Side-chain replacements in a nanobody against a DUF3558 protein

The target was a DUF3558 domain-containing protein from Kibdelosporangium.

Target sequence: MTRRVVACLLILAAGCTASPPNEEQDPPPTTHVPAPWRGIPPTRPQIPPLDASRYGDKPCDLFTDEQAKALGYVRERDPLVETDVQRCIRRAEYTTDTTLTILFYPDADHLGRIYRREAEWPANDATARDIGGQPAVSVVLDRQSTCWLVVGLTDTQSVEVRTTNTKSAGCDQATGIAEAIVARLR

Starting nanobody, numbered sequentially along the chain: QVQLQQSGGGLVQAGGSLRLSCAASGRTFDIELMGWFRQAPGKEREFVGGIFWEIGYATYADSVRGRFTISRDDAKATVYLQMNSLKPEDTAVYYCATLKRFGLSWRDQKDLIWGQGTQVTVSS

In silico complex, binder last:
Amino acid sequence: MTRRVVACLLILAAGCTASPPNEEQDPPPTTHVPAPWRGIPPTRPQIPPLDASRYGDKPCDLFTDEQAKALGYVRERDPLVETDVQRCIRRAEYTTDTTLTILFYPDADHLGRIYRREAEWPANDATARDIGGQPAVSVVLDRQSTCWLVVGLTDTQSVEVRTTNTKSAGCDQATGIAEAIVARLR
Amino acid sequence: QVQLQQSGGGLVQAGGSLRLSCAASGRTFDIELMGWFRQAPGKEREFVGGIFWEIGYATYADSVRGRFTISRDDAKATVYLQMNSLKPEDTAVYYCATLKRFGLSWRDQKDLIWGQGTQVTVSS
């Protein structure tokens, strides 16, 4: 406390060096900077390269309509490829609330952005995973019905699997889907 | 591109409540995160809270946690800020915001699309 105002003394005043005049009322918002990670180390692991460039503009080909249909998911729209994140959005055949989304980052280290707290992530918790030899992180939300799972592919490519409102708990379904994606890339 | 239209706001006594609304139009399926900032006179614009659209999960600044609630109506592409137990310190212009593109971060305010702003004044 006092170190911020007084303990930060001037040299000639024999005290702490504090940047005067900082007001400290409420601290300036660091804004929504989250707390340090619980559950993963602060440094992203090295990513063994697994190039996915051939799937640029084809995020639905990473996990095909036939593979998704076997899990009860159908695609009702074209892939979204006009942004830096390319998305394949599918819904469970019999409900609109259960979804599977494949997000492809063809030119971004999104896994690294998560480790560095540079991407929006809905919790301070994350679980490190190994998906077919690739480093990954996941979070389970919404009473364990929702999973976001990000897999590092190269230093400039990532893929993400999001399952929402699923009947199975946790990340089991997303993990299996991510494993199939990684296997396709080998 | 997404456009944001705000409504609500006004003058209220301390301890009172207000609800703000922010309706999105345009490419609303690109909404990843939508939320609220506020700016008091002479201060920087500060984060109030936001909601991850797909999952409905909201997060809040410490100064408002427990008093403010963010919700969404997916069909109307609208986010709400319910403000309870208002204090004079909550007086500010409130802005709704969303990311310009999917995958960006709120850390850089140039990456945000902003609503027009709504004045909230809390009198003693």

All structures and effects on binding described here were computed predictions, not measurements.

1. The first mutant carried Trp106Arg in CDR3. The tryptophan had rested against target Glu120 and hydrogen-bonded to it through the backbone. With Trp106Arg, the binder was expected to bind far less tightly than the starting design, which remained the running best. No reliable pose emerged. Although arginine could in principle pair with glutamate, it apparently could not stand in for the broad indole ring.

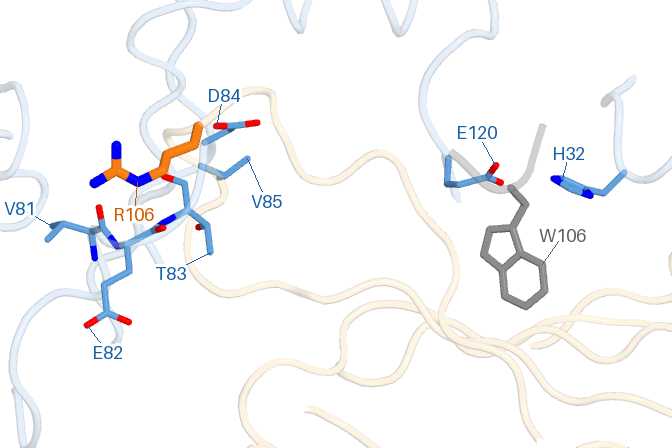
Trp106Arg laid onto the earlier pose, with the old side chain gray, the new one orange and target residues, including Asp84, Val85 and Glu120, blue. Each close-up shows one of several predicted models, with close polar atoms joined by dashes; a bond that most other predictions lack is treated as absent in the text.

2. Asp30Trp replaced a CDR1 aspartate that formed a salt bridge with target Arg87. In its presence, predicted binding appeared diminished. The tryptophan lay against target Leu80, Val81 and Glu82, and the binder shifted. The added packing probably did not repay the loss of the charge pair.

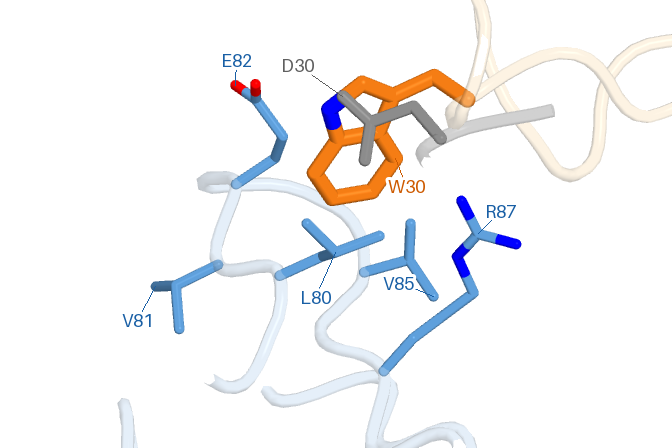
Asp30Trp with target Leu80, Val81, Glu82 and Arg87.

3. Gly103Glu added an acidic side chain in CDR3, where glycine had only grazed target Val85 and Arg113. This mutant was predicted to bind much worse, and it could not be placed with confidence. The loop may have needed glycine's small size or flexibility, and a negative charge near target Asp84 may have added to the cost.

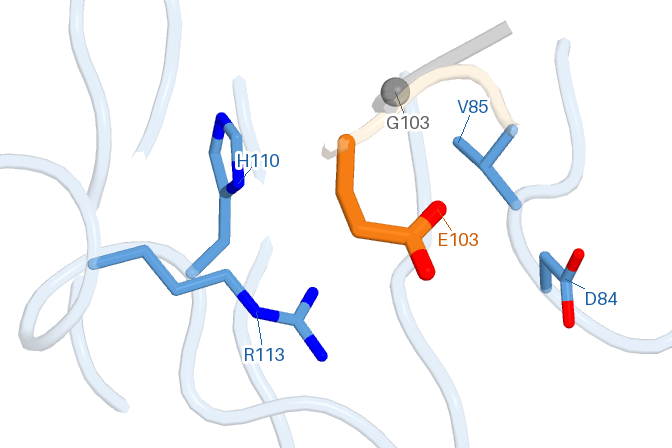
Gly103Glu with target Asp84, Val85, His110 and Arg113.

4. Phe52Val shortened a CDR2 residue whose ring touched target Glu120, Trp121, Pro122 and Trp148. Computed affinity fell sharply, and no dependable pose was found. Valine was probably too small to span this largely nonpolar patch with its two tryptophans.

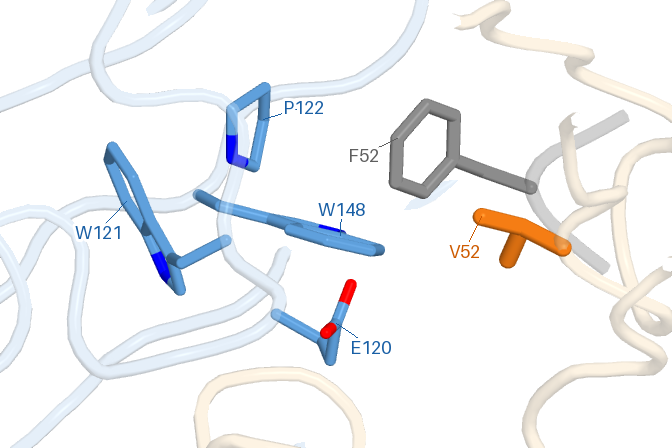
Phe52Val with target Glu120, Trp121, Pro122 and Trp148.

5. Leu104Gly removed a CDR3 side chain that made only glancing contact with target Glu120. The change helped predicted binding, and the mutant became the running best. Gly104 formed a backbone-to-backbone hydrogen bond with target Glu120, perhaps because glycine let the loop adopt a shape less accessible to leucine. The gain came even though binder Arg101 now lay near the like-charged target Arg113.

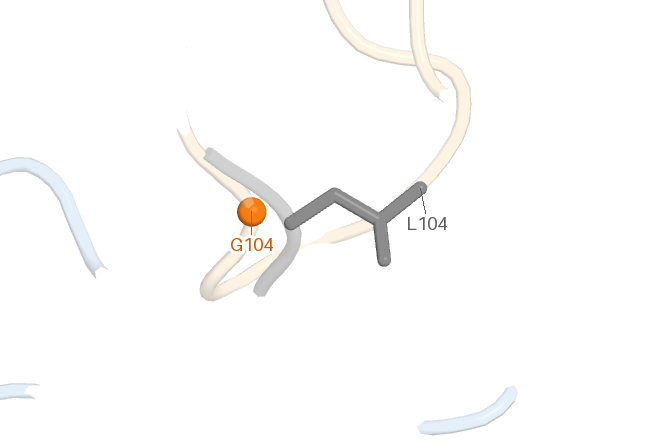
Leu104Gly, with the old binder laid onto the new pose and no target residue near enough to draw.

6. Glu32Asp took one methylene from a CDR1 residue that was salt-bridged to target Arg162. The replacement was judged about neutral for predicted binding and was not carried forward. The pose shifted, and aspartate scarcely reached the arginine, suggesting that a fully formed salt bridge was dispensable here.

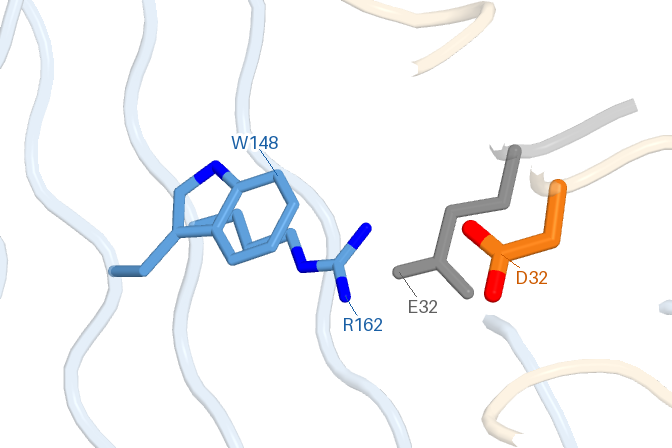
Glu32Asp with target Trp148 and Arg162.

7. Asp108Ser altered a CDR3 residue that had no persistent contact with the target. With this replacement, the binder was expected to bind far less tightly. Serine made no lasting contact either, but the pose moved. Backbone hydrogen bonds from binder Phe29 to target Arg87 and from binder Gly104 to target Glu120 disappeared, and binder Arg101 drew away from target Arg113. The aspartate may have acted indirectly, by holding CDR3 in shape.

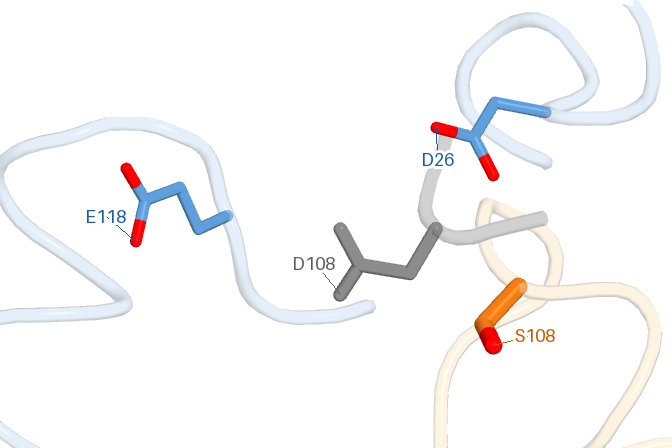
Asp108Ser with target Asp26 and Glu118.

8. Phe29Val replaced a CDR1 residue that leaned on target Leu80 and made a backbone hydrogen bond to target Arg87. In its presence, modelled binding appeared enhanced, and Phe29Val+Leu104Gly became the running best. Valine kept both interactions. Elsewhere, binder Glu44 met target Thr31, and binder Arg27 approached the like-charged target Arg87. A compact side chain may have fitted more easily, although the contacts did not clearly explain the gain.

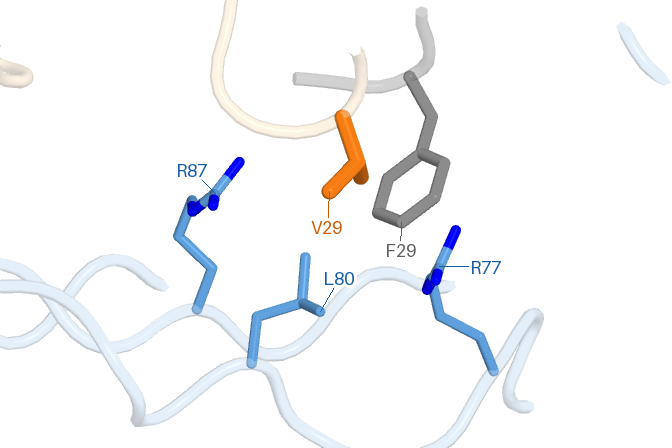
Phe29Val with target Arg77, Leu80 and Arg87.

9. Phe102Leu exchanged a CDR3 ring that lay across target Val85, Arg87 and Leu103 for a branched aliphatic group. The mutant was predicted to bind worse than the running best. Leucine kept the first two contacts but not the third, and binder Trp106 lost a backbone hydrogen bond to target Thr30. Covering this stretch of the target seemed to require phenylalanine's reach.

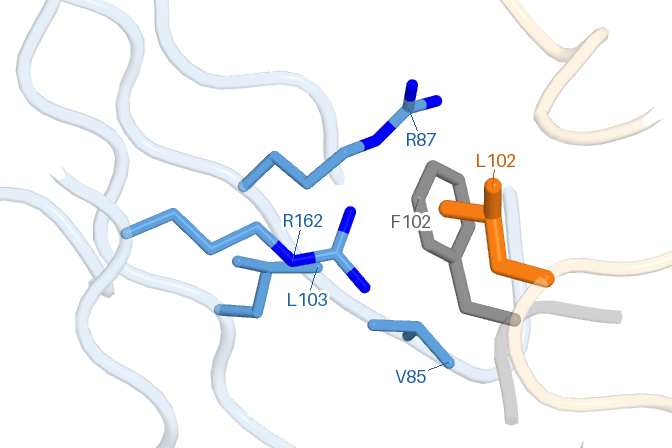
Phe102Leu with target Val85, Arg87, Leu103 and Arg162.

10. Glu32Phe put an aromatic ring in place of the CDR1 glutamate paired with target Arg162. Computed affinity dropped steeply. The ring settled against target Glu120, the binder shifted, and its framework residues Phe37, Glu44 and Arg45 lost contact with target Thr30, Thr31 and Pro27, respectively. Because aspartate had been tolerated without the salt bridge, the likelier causes were added bulk or complete loss of the negative charge.

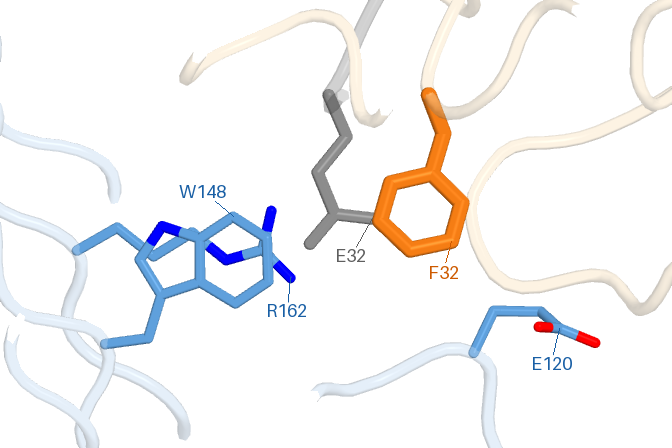
Glu32Phe with target Glu120, Trp148 and Arg162.

11. Arg27Ser removed a CDR1 arginine that formed a salt bridge with target Glu82 while also lying near target Arg87. The change badly hurt predicted binding and left the pose uncertain. Attraction to the glutamate had probably been worth more than any relief from repulsion between the arginines.

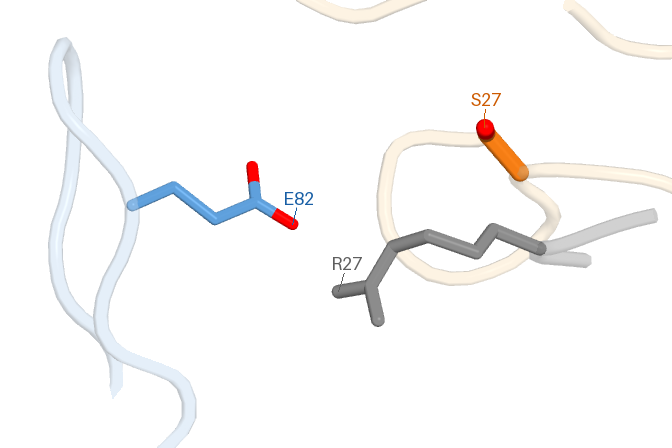
Arg27Ser with target Glu82.

12. Val29Ala trimmed the CDR1 valine that touched target Leu80 and bonded through its backbone to target Arg87. The replacement counted as a large loss for predicted binding, with no trustworthy pose. Since both phenylalanine and valine had reached the leucine, alanine's lone methyl group probably offered too little nonpolar surface.

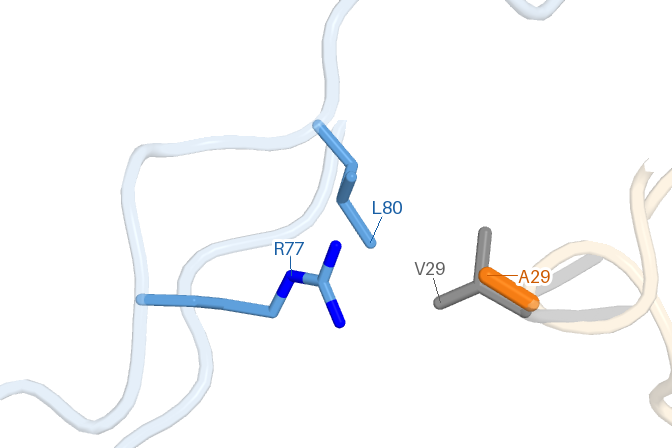
Val29Ala laid onto the earlier pose, with target Arg77 and Leu80.

13. Ser105Gly removed the side chain of a CDR3 serine that contacted target Glu118 and hydrogen-bonded to target Glu120. With this replacement, the binder was expected to bind far less tightly, and its position on the target was unresolved. Loss of the hydroxyl was a plausible cause, and a third consecutive glycine may also have made the loop too mobile.

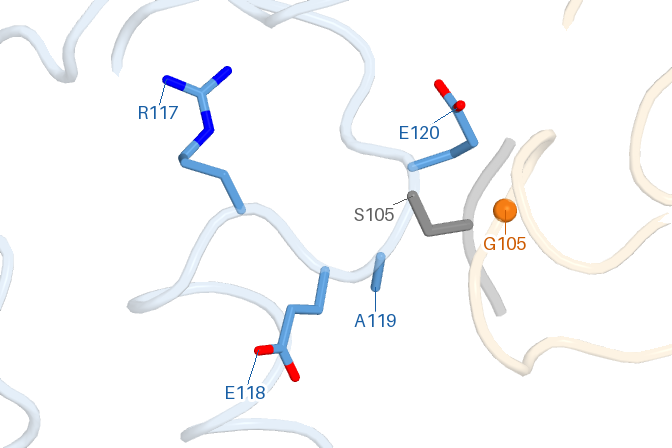
Ser105Gly with target Arg117, Glu118, Ala119 and Glu120.

14. Phe102Gln introduced a polar amide where the CDR3 ring had covered target Val85, Arg87 and Leu103. In its presence, predicted binding appeared greatly diminished, and no convincing pose was obtained. Together with the milder loss for leucine, this suggested that the site favored a nonpolar side chain, preferably a large one.

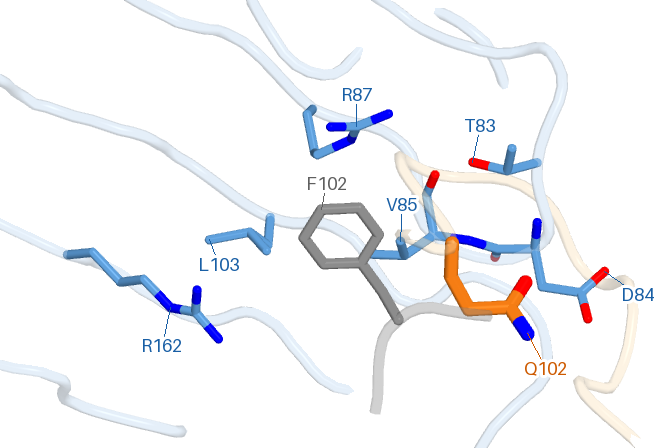
Phe102Gln laid onto the earlier pose, with target Val85, Arg87 and Leu103.

15. Trp106His placed a smaller, more polar ring in CDR3. In the running best, the tryptophan lay against target His32 and Glu120 and made backbone hydrogen bonds to target Thr30 and Glu120. The mutant was predicted to bind much worse and could not be reliably positioned. As neither arginine nor histidine had served, the size and hydrophobic surface of the indole probably mattered.

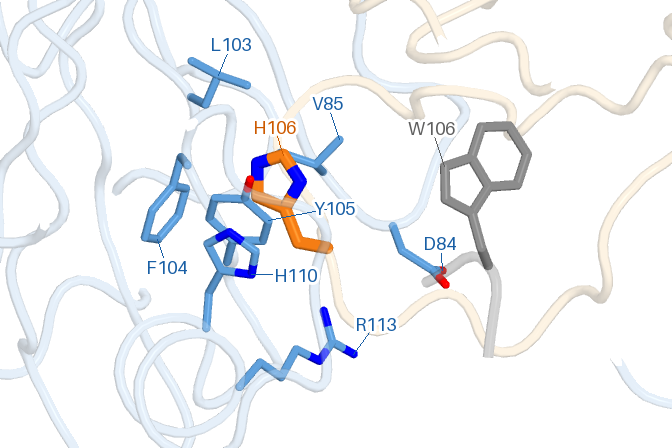
Trp106His laid onto the earlier pose, with target Val85, Leu103, Tyr105, His110 and Arg113.

16. Phe52Trp enlarged the CDR2 ring that contacted target Glu120, Trp121, Pro122 and Trp148. Computed affinity rose, making Phe29Val+Phe52Trp+Leu104Gly the running best. In a shifted pose, tryptophan kept all of these partners except the proline, while binder Phe37, Glu44 and Arg45 lost their contacts near the target's N terminus. No new partner accounted for the gain, but the order valine, phenylalanine, tryptophan suggested that a broader aromatic face suited this patch.

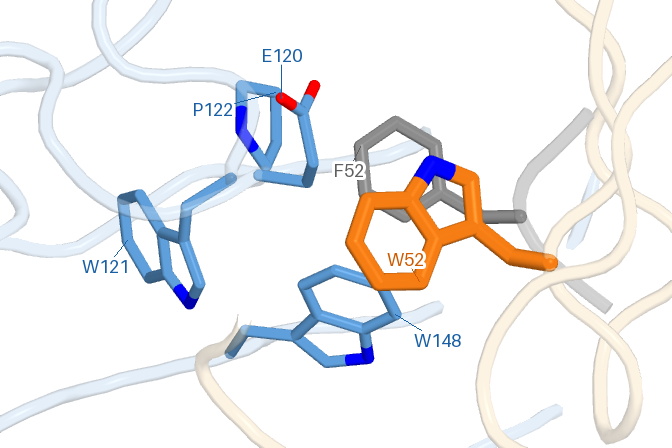
Phe52Trp with target Glu120, Trp121, Pro122 and Trp148.

17. Ile55Glu placed a charge in CDR2, where isoleucine had nestled against target Trp148 and Thr164. The change severely hurt predicted binding, even though glutamate formed a salt bridge with target Arg162 and a hydrogen bond to target Thr101. In the altered pose, binder Tyr57 reached target Asp142 and binder Arg27 moved away from target Arg87. However, binder Trp52 parted from target Trp121, and binder Gly104 lost its bond to target Glu120. The new polar contacts apparently could not offset the lost packing and backbone bond.

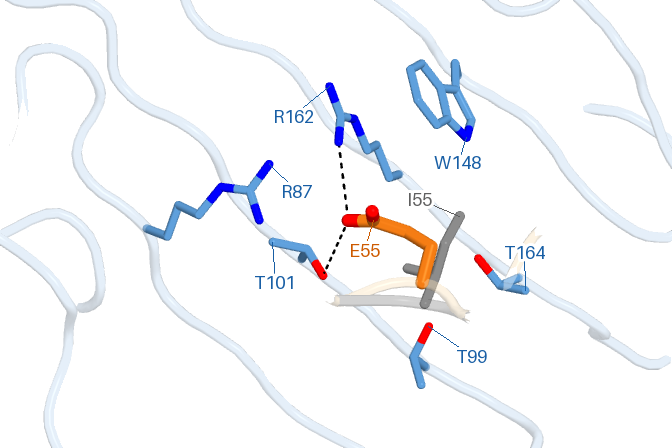
Ile55Glu, with the old binder laid onto the new pose, beside target Thr101, Trp148, Arg162 and Thr164.

18. Gly103Tyr added a large ring where the CDR3 glycine lightly brushed target His110, Arg113, Glu118 and Ala119. The replacement was judged a loss for predicted binding. Tyrosine lay against target Tyr105, Ala108, His110 and Arg113, and both it and binder Phe102 made backbone hydrogen bonds to target Asp84. The pose shifted, however, and binder Gly104 lost its bond to target Glu120. The new packing may explain why tyrosine cost less than glutamate had, while glycine seemed best suited to the loop's seating.

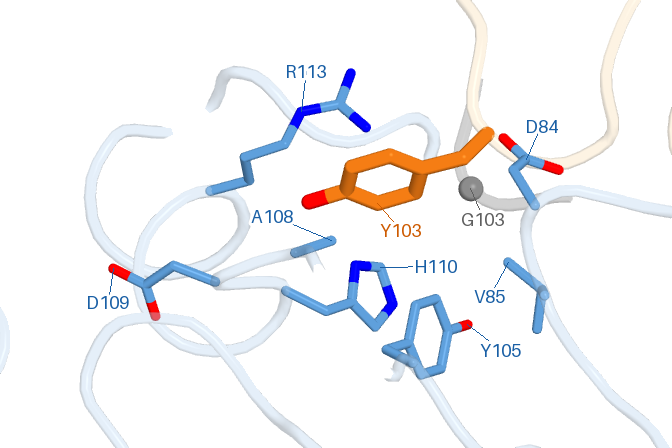
Gly103Tyr with target Asp84, Tyr105, Ala108, His110 and Arg113.

The best design overall was Phe29Val+Phe52Trp+Leu104Gly. It was predicted to bind far better than the starting nanobody, and its interface was modelled with confidence.

Final sequence: QVQLQQSGGGLVQAGGSLRLSCAASGRTVDIELMGWFRQAPGKEREFVGGIWWEIGYATYADSVRGRFTISRDDAKATVYLQMNSLKPEDTAVYYCATLKRFGGSWRDQKDLIWGQGTQVTVSS

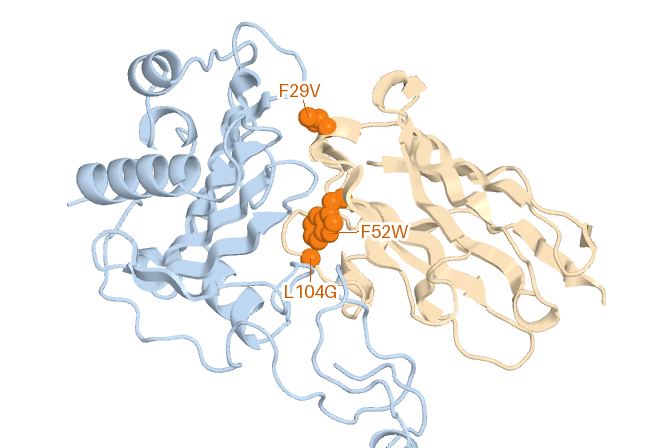
The whole final complex, with the target pale blue, the binder pale orange and the side chains changed by Phe29Val+Phe52Trp+Leu104Gly as orange spheres.

For this target, the predictions favored large aromatic side chains at three binder positions: Trp52 against target Glu120, Trp121 and Trp148; Phe102 across target Val85, Arg87 and Leu103; and Trp106 against target Glu120. Medium-sized nonpolar residues supported them, with binder Val29 on target Leu80 and binder Ile55 on target Trp148 and Thr164. In CDR3, glycines were preferred at 103 and 104 and serine at 105, in a loop whose residues 104 to 106 all hydrogen-bonded to target Glu120. The favored charges were binder Arg27 opposite target Glu82, binder Asp30 opposite target Arg87, and either acidic residue at binder position 32 near target Arg162.

The predictions argued against smaller or more polar residues at the aromatic positions, alanine at 29, removal of those CDR1 charges, and glutamate at 55 or 103. They also favored keeping binder Asp108, despite its lack of steady contact with the target. New contacts alone were a poor guide, since the mutants that gained them while breaking the bond between binder Gly104 and target Glu120 were predicted to bind less well.